# Mutations in an antibody Fv designed against inositol monophosphatase

The target is inositol monophosphatase: MSDKQLLHIVIGGELQAPGSTDFKDLKAVEFVGAYASYEEAKTAWRAKAQSTVDNALMRYFVIHAHRLLNPAND

The starting Fv, numbered sequentially along each chain, is: VH: EVQLVQSGAEVKKPGESLKISCKGSGYTFTIYHIGWVRQMPGKGLEWMGIIHTSLLEPRYSPSFQGQVTISADKSITTAYLQWSSLKASDTAMYYCARTTPLVGMDYWGQGTLVTVSS VL: DIVMTQTPLSSPVTLGQPASISCRSSQSMDDTPYVPLYSWLQQRPGQPPRLLIYDTSNRASGVPDRFSGSGAGTDFTLKISRVEAEDVGVYYCMQSIRDVPTFGGGTKVEIK

This is the structural model for those sequences.
């Protein structure tokens, strides 16, 4: 089916604590990339999570940016 | 080879304390976390909590918060599950499992049967 | 709270025939920035759980290729192409988010 664009963004960095949603340093947050599908974003997410597995505070996220680019919410 | 070896079966009375252990070997202990899972007789699996082995910071399921203590000792690669005052309803099999954000619970201990009876 | 709904509860199967187990998560991946991971566990009678399938479709080490996993969105399936006697046990689906697992209720596979 034809769909709207599904922009996904992968970001990450060290968190304040393992269960936190607060980064230790916002200026150190990594922007991994923008992706046209969840599957491409998940692949990038997995690669980053693997490369930082020895840091318990390092976490990566898939931001569903297409949900934020809704013109009705401008 | 990755192994999680748990302490042996326990028979206790209500009101007694208990500390059971889970020793990891064959991997770098501080890279992987340890989760605890309860299985009541004839029932399914219930997540109790996790300890982040590098930070020694536990997180608990809301159902188990305040009911148990999860801890670890990095120097002997061992995680612990502890009760200050056992209840008959704590009778269950308790598993530890190694946990990673990439795979989930990939290796499991053999289980520790805890029986609490009058 | 996340709920993992597993069907059927019991799956009696003739030896050598296929079995199929379904799992549905109440948590959509679109509702969270955390990547959910979906797994299948096998628990043989009297044994601890064992990881069978991780990240939807990847077989864990030592798992025979008669086991396969698939899924999309919130719907996931474990298939056993030819059930053998050693496959008797309870199978659990599991969703893991932020190192926190949520288990399905289990499906008992037995030889009829």
């Amino acid at each position: 089916m034809s769909d709207k664009q599904l922009l996904h963004i992968v970001i990450g960095g060290e968190l304040q604590a393992p269960g936190s949603t607060d980064f230790k340093d916002l200026k150190a947050v990594e922007f991994v990339g923008a992706y046209a599908s969840y599957e491409e974003a998940k692949t990038a997410w997995r690669a980053k999570a693997q490369s930082t597995v020895d840091n318990a505070l390092m976490r990566y996220f898939v931001i569903h940016a297409h949900r934020l680019l809704n013109p009705a919410n401008d | 080879e990755v192994q999680l070896v748990q302490s042996g079966a326990e028979v206790k009375k209500p009101g007694e304390s208990l500390k059971i252990s889970c020793k990891g070997s064959g991997y770098t202990f501080t890279i992987y976390h340890i989760g605890w899972v309860r299985q009541m007789p004839g029932k399914g699996l219930e997540w109790m909590g996790i300890i982040h082995t590098s930070l020694l910071e536990p997180r608990y399921s809301p159902s188990f918060q305040g009911q148990v203590t999860i801890s670890a000792d990095k120097s002997i690669t061992t995680a612990y599950l502890q009760w200050s005052s056992l209840k008959a309803s704590d009778t269950a099999m308790y598993y530890c499992a190694r946990t990673t954000p990439l795979v989930g619970m990939d290796y499991w201990g053999q289980g520790t049967l805890v029986t609490v009876s009058s | 709270d996340i709920v993992m709904t597993q069907t059927p509860l019991s799956s009696p199967v003739t030896l050598g025939q296929p079995a199929s187990i379904s799992c549905r998560s109440s948590q959509s991946m679109d509702d969270t920035p955390y990547v959910p991971l979906y797994s299948w566990l096998q628990q043989r009678p009297g044994q601890p759980p064992r990881l069978l399938i991780y990240d939807t479709s990847n077989r864990a080490s030592g798992v025979p290729d008669r086991f396969s996993g698939s899924g999309a969105g919130t719907d996931f399936t474990l298939k056993i192409s030819r059930v053998e006697a050693e496959d008797v046990g309870v199978y659990y689906c599991m969703q893991s988010i932020r190192d926190v697992p949520t288990f399905g209720g289990g499906t008992k596979v037995e030889i009829k």

All structures and binding outcomes described here are predicted by computation, and none has been measured experimentally.

## Round 1: VH H33N

VH His33, in CDR-H1, only grazes target Ala56. With asparagine in its place, the variant is far inferior by the score to the starting design, which is retained. No reliable bound pose emerges. So faint a contact does not explain the drop, although the histidine might help to support the neighbouring loops.

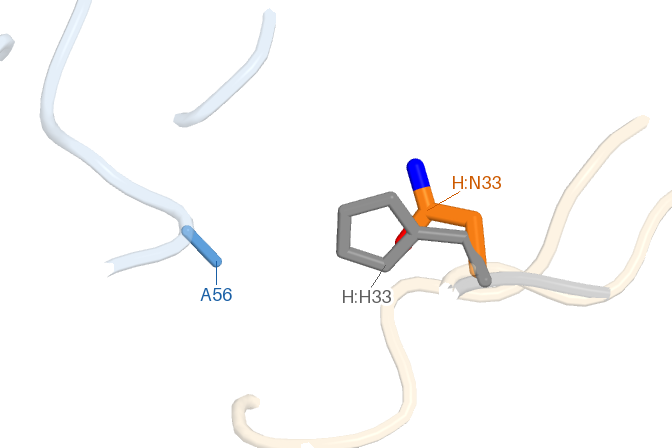
VH H33N is superposed on the earlier pose beside target Ala56, with the old side chain in gray, the new one in orange and the target in blue. Dashes in these pictures mark polar contacts in a single prediction; the text follows the consensus of the predictions, so the two can differ.

## Round 2: VL V35I

This mutation adds one carbon to VL Val35, a CDR-L1 residue nestled against target Lys42, Trp45 and Val62. By the score, the result is far inferior, and valine stays. The complex cannot be modelled with confidence. A plausible reason is that this space between a target helix and strand has little room for a larger side chain.

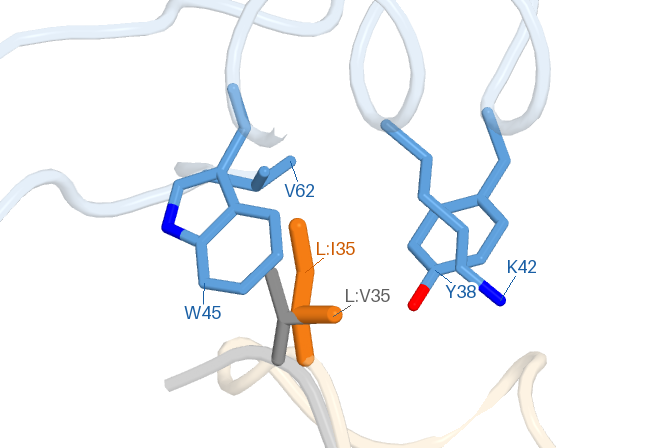
VL V35I is shown with target Tyr38, Lys42, Trp45 and Val62.

## Round 3: VH L102N

In CDR-H3, VH Leu102 lies against target Ala49 and Gln50 and makes a backbone hydrogen bond to target Arg46. Asparagine proves inferior by the score and is not kept. Its contacts are unknown because the pose is uncertain, but a polar amide probably covers this helix surface less well than leucine does.

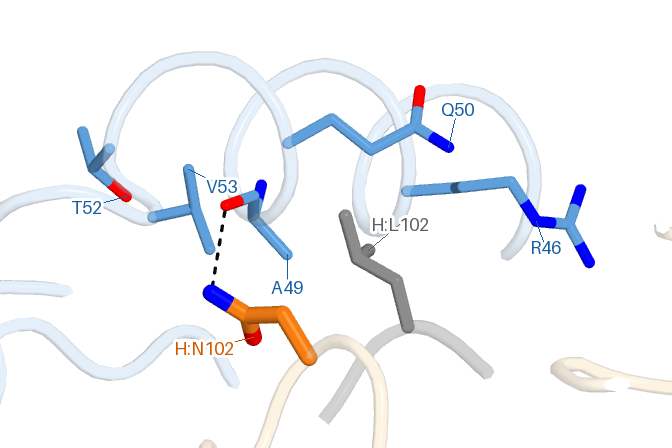
VH L102N is shown with target Arg46, Ala49, Gln50, Thr52 and Val53.

## Round 4: VH T100Q

Glutamine replaces VH Thr100, a CDR-H3 residue in marginal contact with target Val53. The variant is far inferior by the score, so threonine remains. The Fv has no dependable placement on the target. The short, branched threonine may help to shape the loop, though the contacts alone offer no explanation.

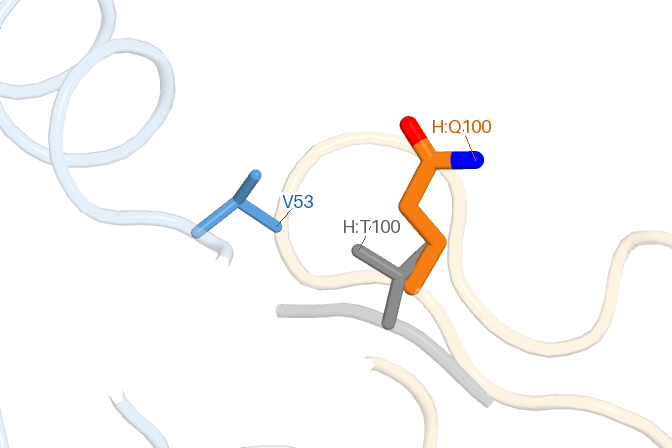
VH T100Q is superposed on the earlier pose near target Val53.

## Round 5: VL T32W

VL Thr32 in CDR-L1, which forms a backbone hydrogen bond to target His64, becomes tryptophan. This design is far inferior by the score, leaving the starting Fv as the best design so far. No trustworthy pose is obtained. The bulky indole may prevent the loop from lying close to the target strand.

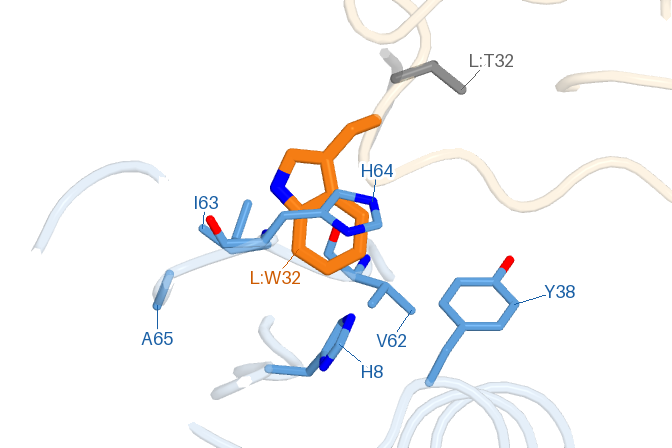
VL T32W is superposed on the earlier pose among target residues including Tyr38, Val62, Ile63 and His64.

## Round 6: VH E57Y

VH Glu57, in CDR-H2, has no persistent contact with the target. Tyrosine here is superior by the score, and the mutation is carried forward.

The new ring rests on target Ala17 and Pro18, a nonpolar stretch of loop that likely suits an aromatic side chain better than a carboxylate. Nearby, VH Leu55 gains contact with target Ala56, and VH Arg59 with target Pro18. Meanwhile, VH Pro101 loses its packing against target Arg59, and VL Thr32 its backbone hydrogen bond to target His64.

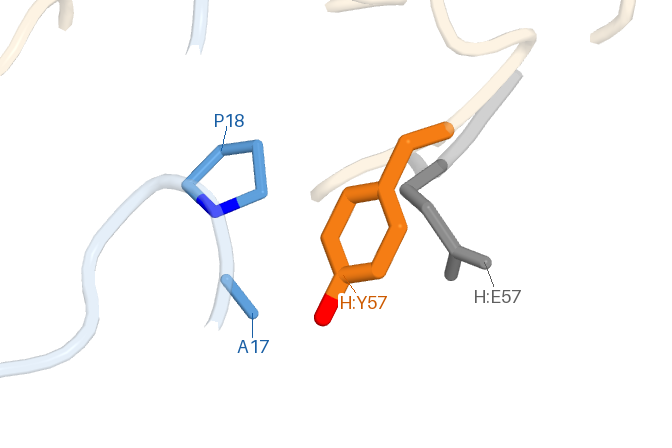
VH E57Y is shown with target Ala17 and Pro18.

## Round 7: VH Y57L

The newly introduced VH Tyr57, lying on target Ala17 and Pro18, is changed to leucine. Against the best design so far, the variant is far inferior by the score, and tyrosine is retained. No confident model of the complex results. Hydrophobicity alone seems insufficient, and the reach or flat face of the ring may be what matters.

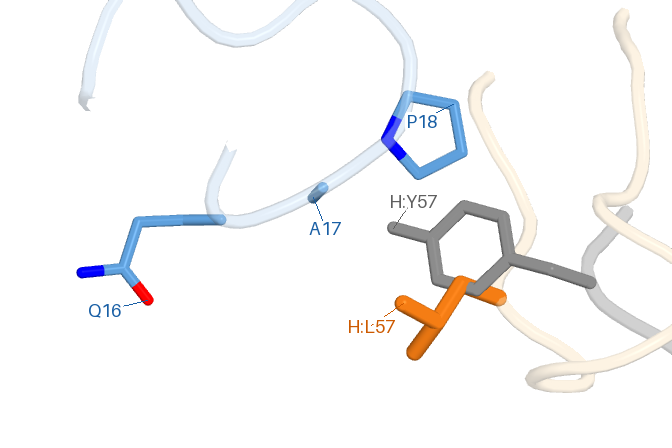
VH Y57L is shown with target Gln16, Ala17 and Pro18.

## Round 8: VL L37Q

VL Leu37 in CDR-L1 sits against target Trp45. Substituting glutamine gives a design that is inferior by the score and is set aside. The glutamine only brushes the tryptophan, which suggests that a flexible polar side chain is a poorer partner for the indole than leucine.

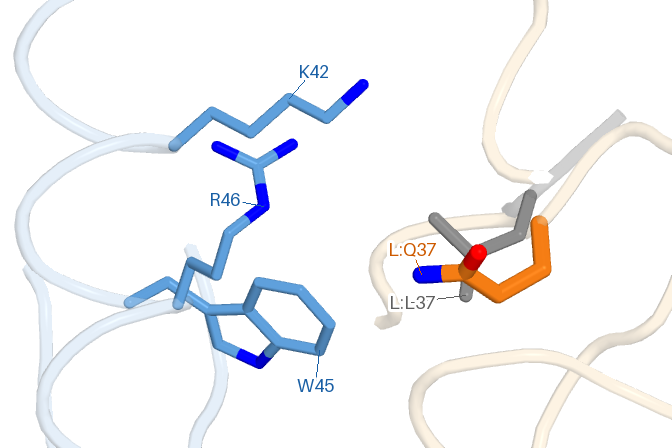
VL L37Q is shown with target Lys42, Trp45 and Arg46.

## Round 9: VH R59Y

Tyrosine takes the place of VH Arg59, a CDR-H2 residue now in contact with target Pro18. By the score the variant is far inferior, so arginine stays. The pose is too uncertain to reveal a cause. One possibility is that a rigid ring fits poorly next to VH Tyr57, where arginine can flex.

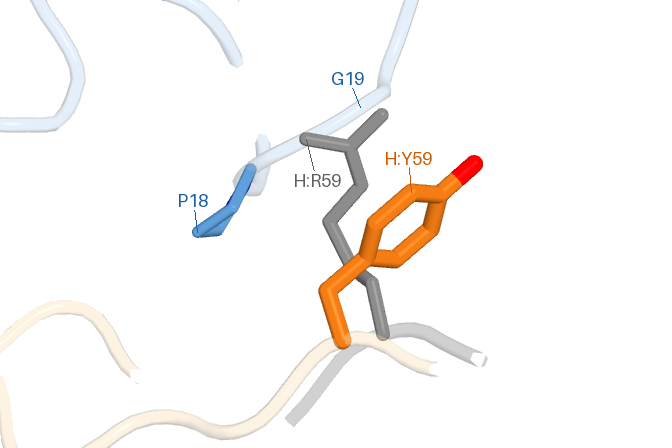
VH R59Y is shown with target Pro18 and Gly19.

## Round 10: VH H52Y

VH His52, also in CDR-H2 and also touching target Pro18, is mutated to tyrosine. The variant is superior by the score and becomes the best design so far, carrying both VH H52Y and VH E57Y.

VH Tyr52 keeps the proline contact, and its larger ring may cover that residue more fully. Elsewhere, VL Thr32 regains its backbone hydrogen bond to target His64, while VL Arg98 loses its packing against target Gly19, so the benefit may not be wholly local.

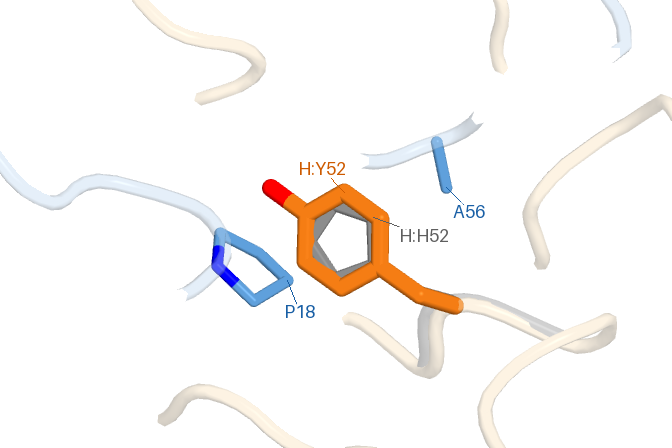
VH H52Y is shown with target Pro18 and Ala56.

## Round 11: VL V35H

VL Val35, still seated against target Lys42, Trp45 and Val62, is exchanged for histidine. The outcome is far inferior by the score, and the mutation is discarded.

Histidine packs against and hydrogen bonds to target Tyr38 and still meets target Lys42 and Trp45, but it loses target Val62. VL Pro33 also parts from target Phe61, and VL Leu37 from target Trp45. The larger ring appears to unseat the loop, at a cost that the hydrogen bond does not repay.

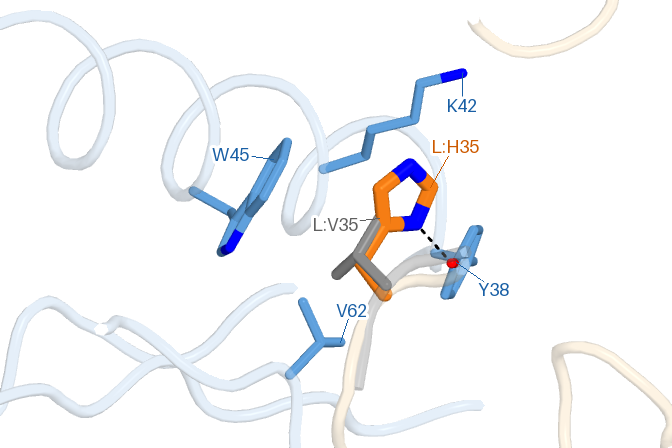
VL V35H is shown with target Tyr38, Lys42, Trp45 and Val62.

## Round 12: VH I31L

In CDR-H1, VH Ile31 contacts target Val53 and Asp54. Its isomer leucine is about equal by the score, and isoleucine is kept. Leucine retains only the contact with target Asp54, suggesting that this site tolerates some change in side-chain shape.

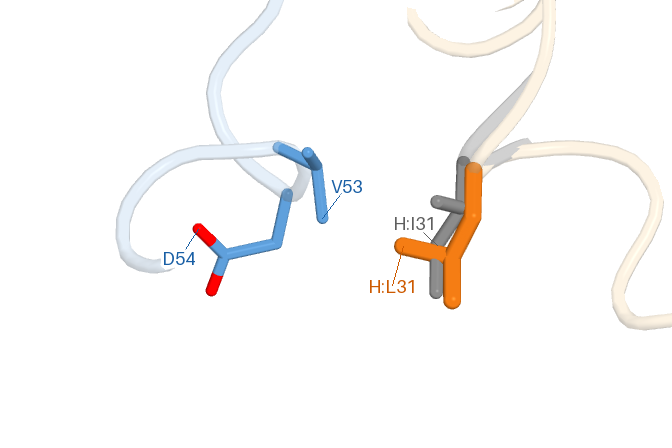
VH I31L is shown with target Val53 and Asp54.

## Round 13: VL R98D

This mutation reverses the charge of VL Arg98, a CDR-L3 residue that now only skims target Gly19 and Thr21. Aspartate is superior by the score and joins the two tyrosines in the best design so far.

VL Asp98 forms a salt bridge with target Arg59, which also pairs with VL Asp99. Replacing a positive charge with a negative one near that arginine probably accounts for the gain. The binder's own VH Arg59 loses its contact with target Pro18, so that contact seems dispensable.

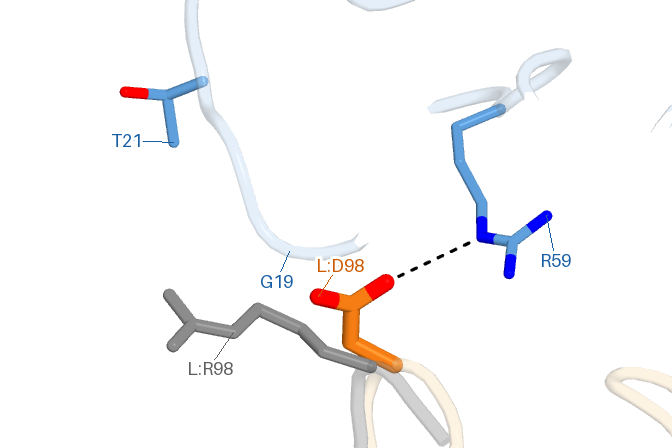
VL R98D is shown with target Gly19, Thr21 and Arg59.

## Round 14: VH P101Q

VH Pro101 in CDR-H3, which lightly touches target Trp45, becomes glutamine. The two designs are roughly level by the score, and proline remains. Glutamine packs against both target Trp45 and target Arg59, but the loss of proline's rigidity may offset the added contact.

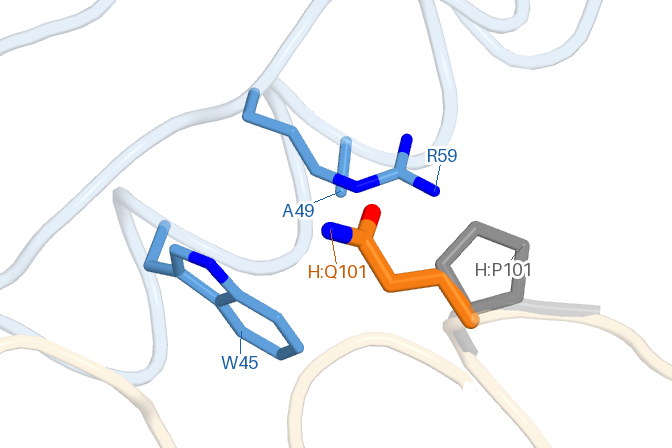
VH P101Q is shown with target Trp45, Ala49 and Arg59.

## Round 15: VL M29V

VL Met29 in CDR-L1 leans on target Tyr38 and makes a backbone hydrogen bond to target His64. A valine variant is comparable by the score and is not adopted. Both interactions persist, which likely explains the tolerance, although VH Ile31 loses contact with target Asp54.

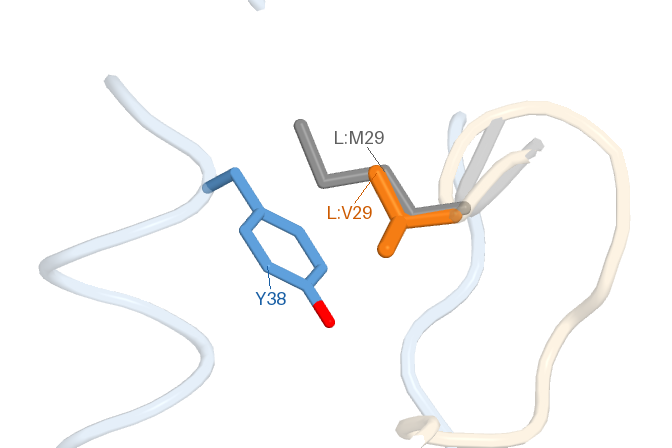
VL M29V is shown with target Tyr38.

## Round 16: VL V35Y

Tyrosine is substituted for VL Val35 at its site against target Lys42, Trp45 and Val62. The variant is far inferior by the score to the best design so far, which stands.

Like histidine, tyrosine keeps target Lys42 and Trp45 but gives up target Val62. VL Leu37 again leaves target Trp45, and VL Asp30 no longer packs against target Arg67, although VH Arg59 returns to target Pro18. With isoleucine, histidine and tyrosine all faring badly, excess size is the simplest shared explanation.

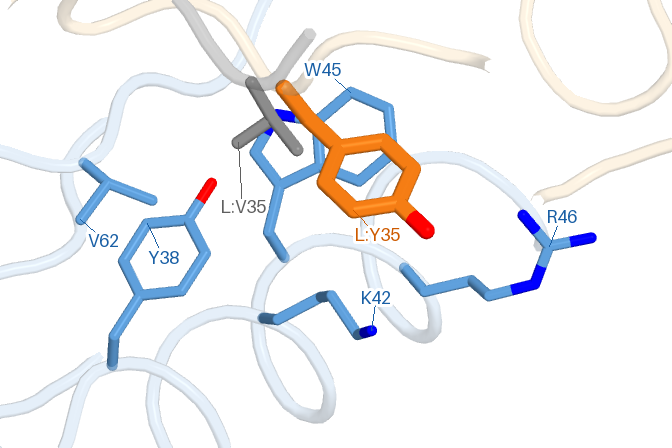
VL V35Y is shown with target Tyr38, Lys42, Trp45, Arg46 and Val62.

## The design with VH H52Y, VH E57Y and VL R98D

The best design overall is that of round 13. It is far superior by the score to the starting Fv, and its interface is predicted with confidence.

Its sequence is: VH: EVQLVQSGAEVKKPGESLKISCKGSGYTFTIYHIGWVRQMPGKGLEWMGIIYTSLLYPRYSPSFQGQVTISADKSITTAYLQWSSLKASDTAMYYCARTTPLVGMDYWGQGTLVTVSS VL: DIVMTQTPLSSPVTLGQPASISCRSSQSMDDTPYVPLYSWLQQRPGQPPRLLIYDTSNRASGVPDRFSGSGAGTDFTLKISRVEAEDVGVYYCMQSIDDVPTFGGGTKVEIK

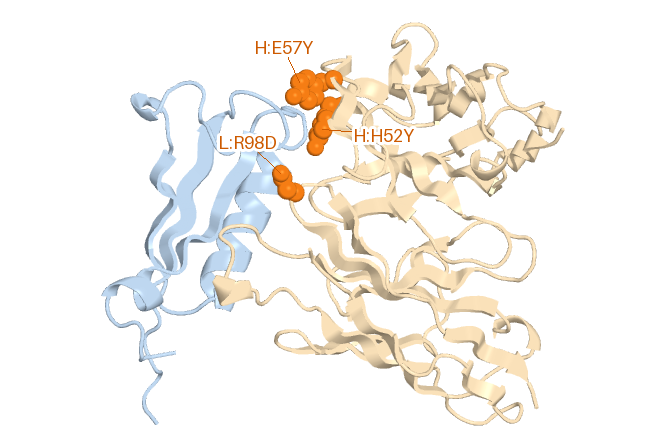
The whole final complex is shown with the target in pale blue, the binder in pale orange and the side chains that differ from the start as orange spheres.

## What the target wants from a binder

The predictions favor aromatic rings around target Ala17 and Pro18, supplied by VH Tyr52 and VH Tyr57 with VH Leu55 alongside. They also favor acidic partners for the target's basic residues: VL Asp98 and VL Asp99 pair with target Arg59. In the final model, VL Asp55 likewise pairs with target Lys42 and Arg46, and VL Asp31 with target Arg67, though only position 98 is tested among these.

Along the target helix, the preferred side chains are aliphatic: a compact valine at VL 35, and leucines at VL 37 and VH 102. CDR-L1 also lies against target Phe61 and makes backbone hydrogen bonds to target Val62 and His64. VH 31, VH 101 and VL 29 each tolerate the one alternative tried.

Predicted binding suffers from larger residues at VL 35, tryptophan at VL 32, amides in place of those two leucines, leucine at VH 57 and tyrosine at VH 59. The predictions also favor keeping VH His33 and VH Thr100, even though both make little contact with the target.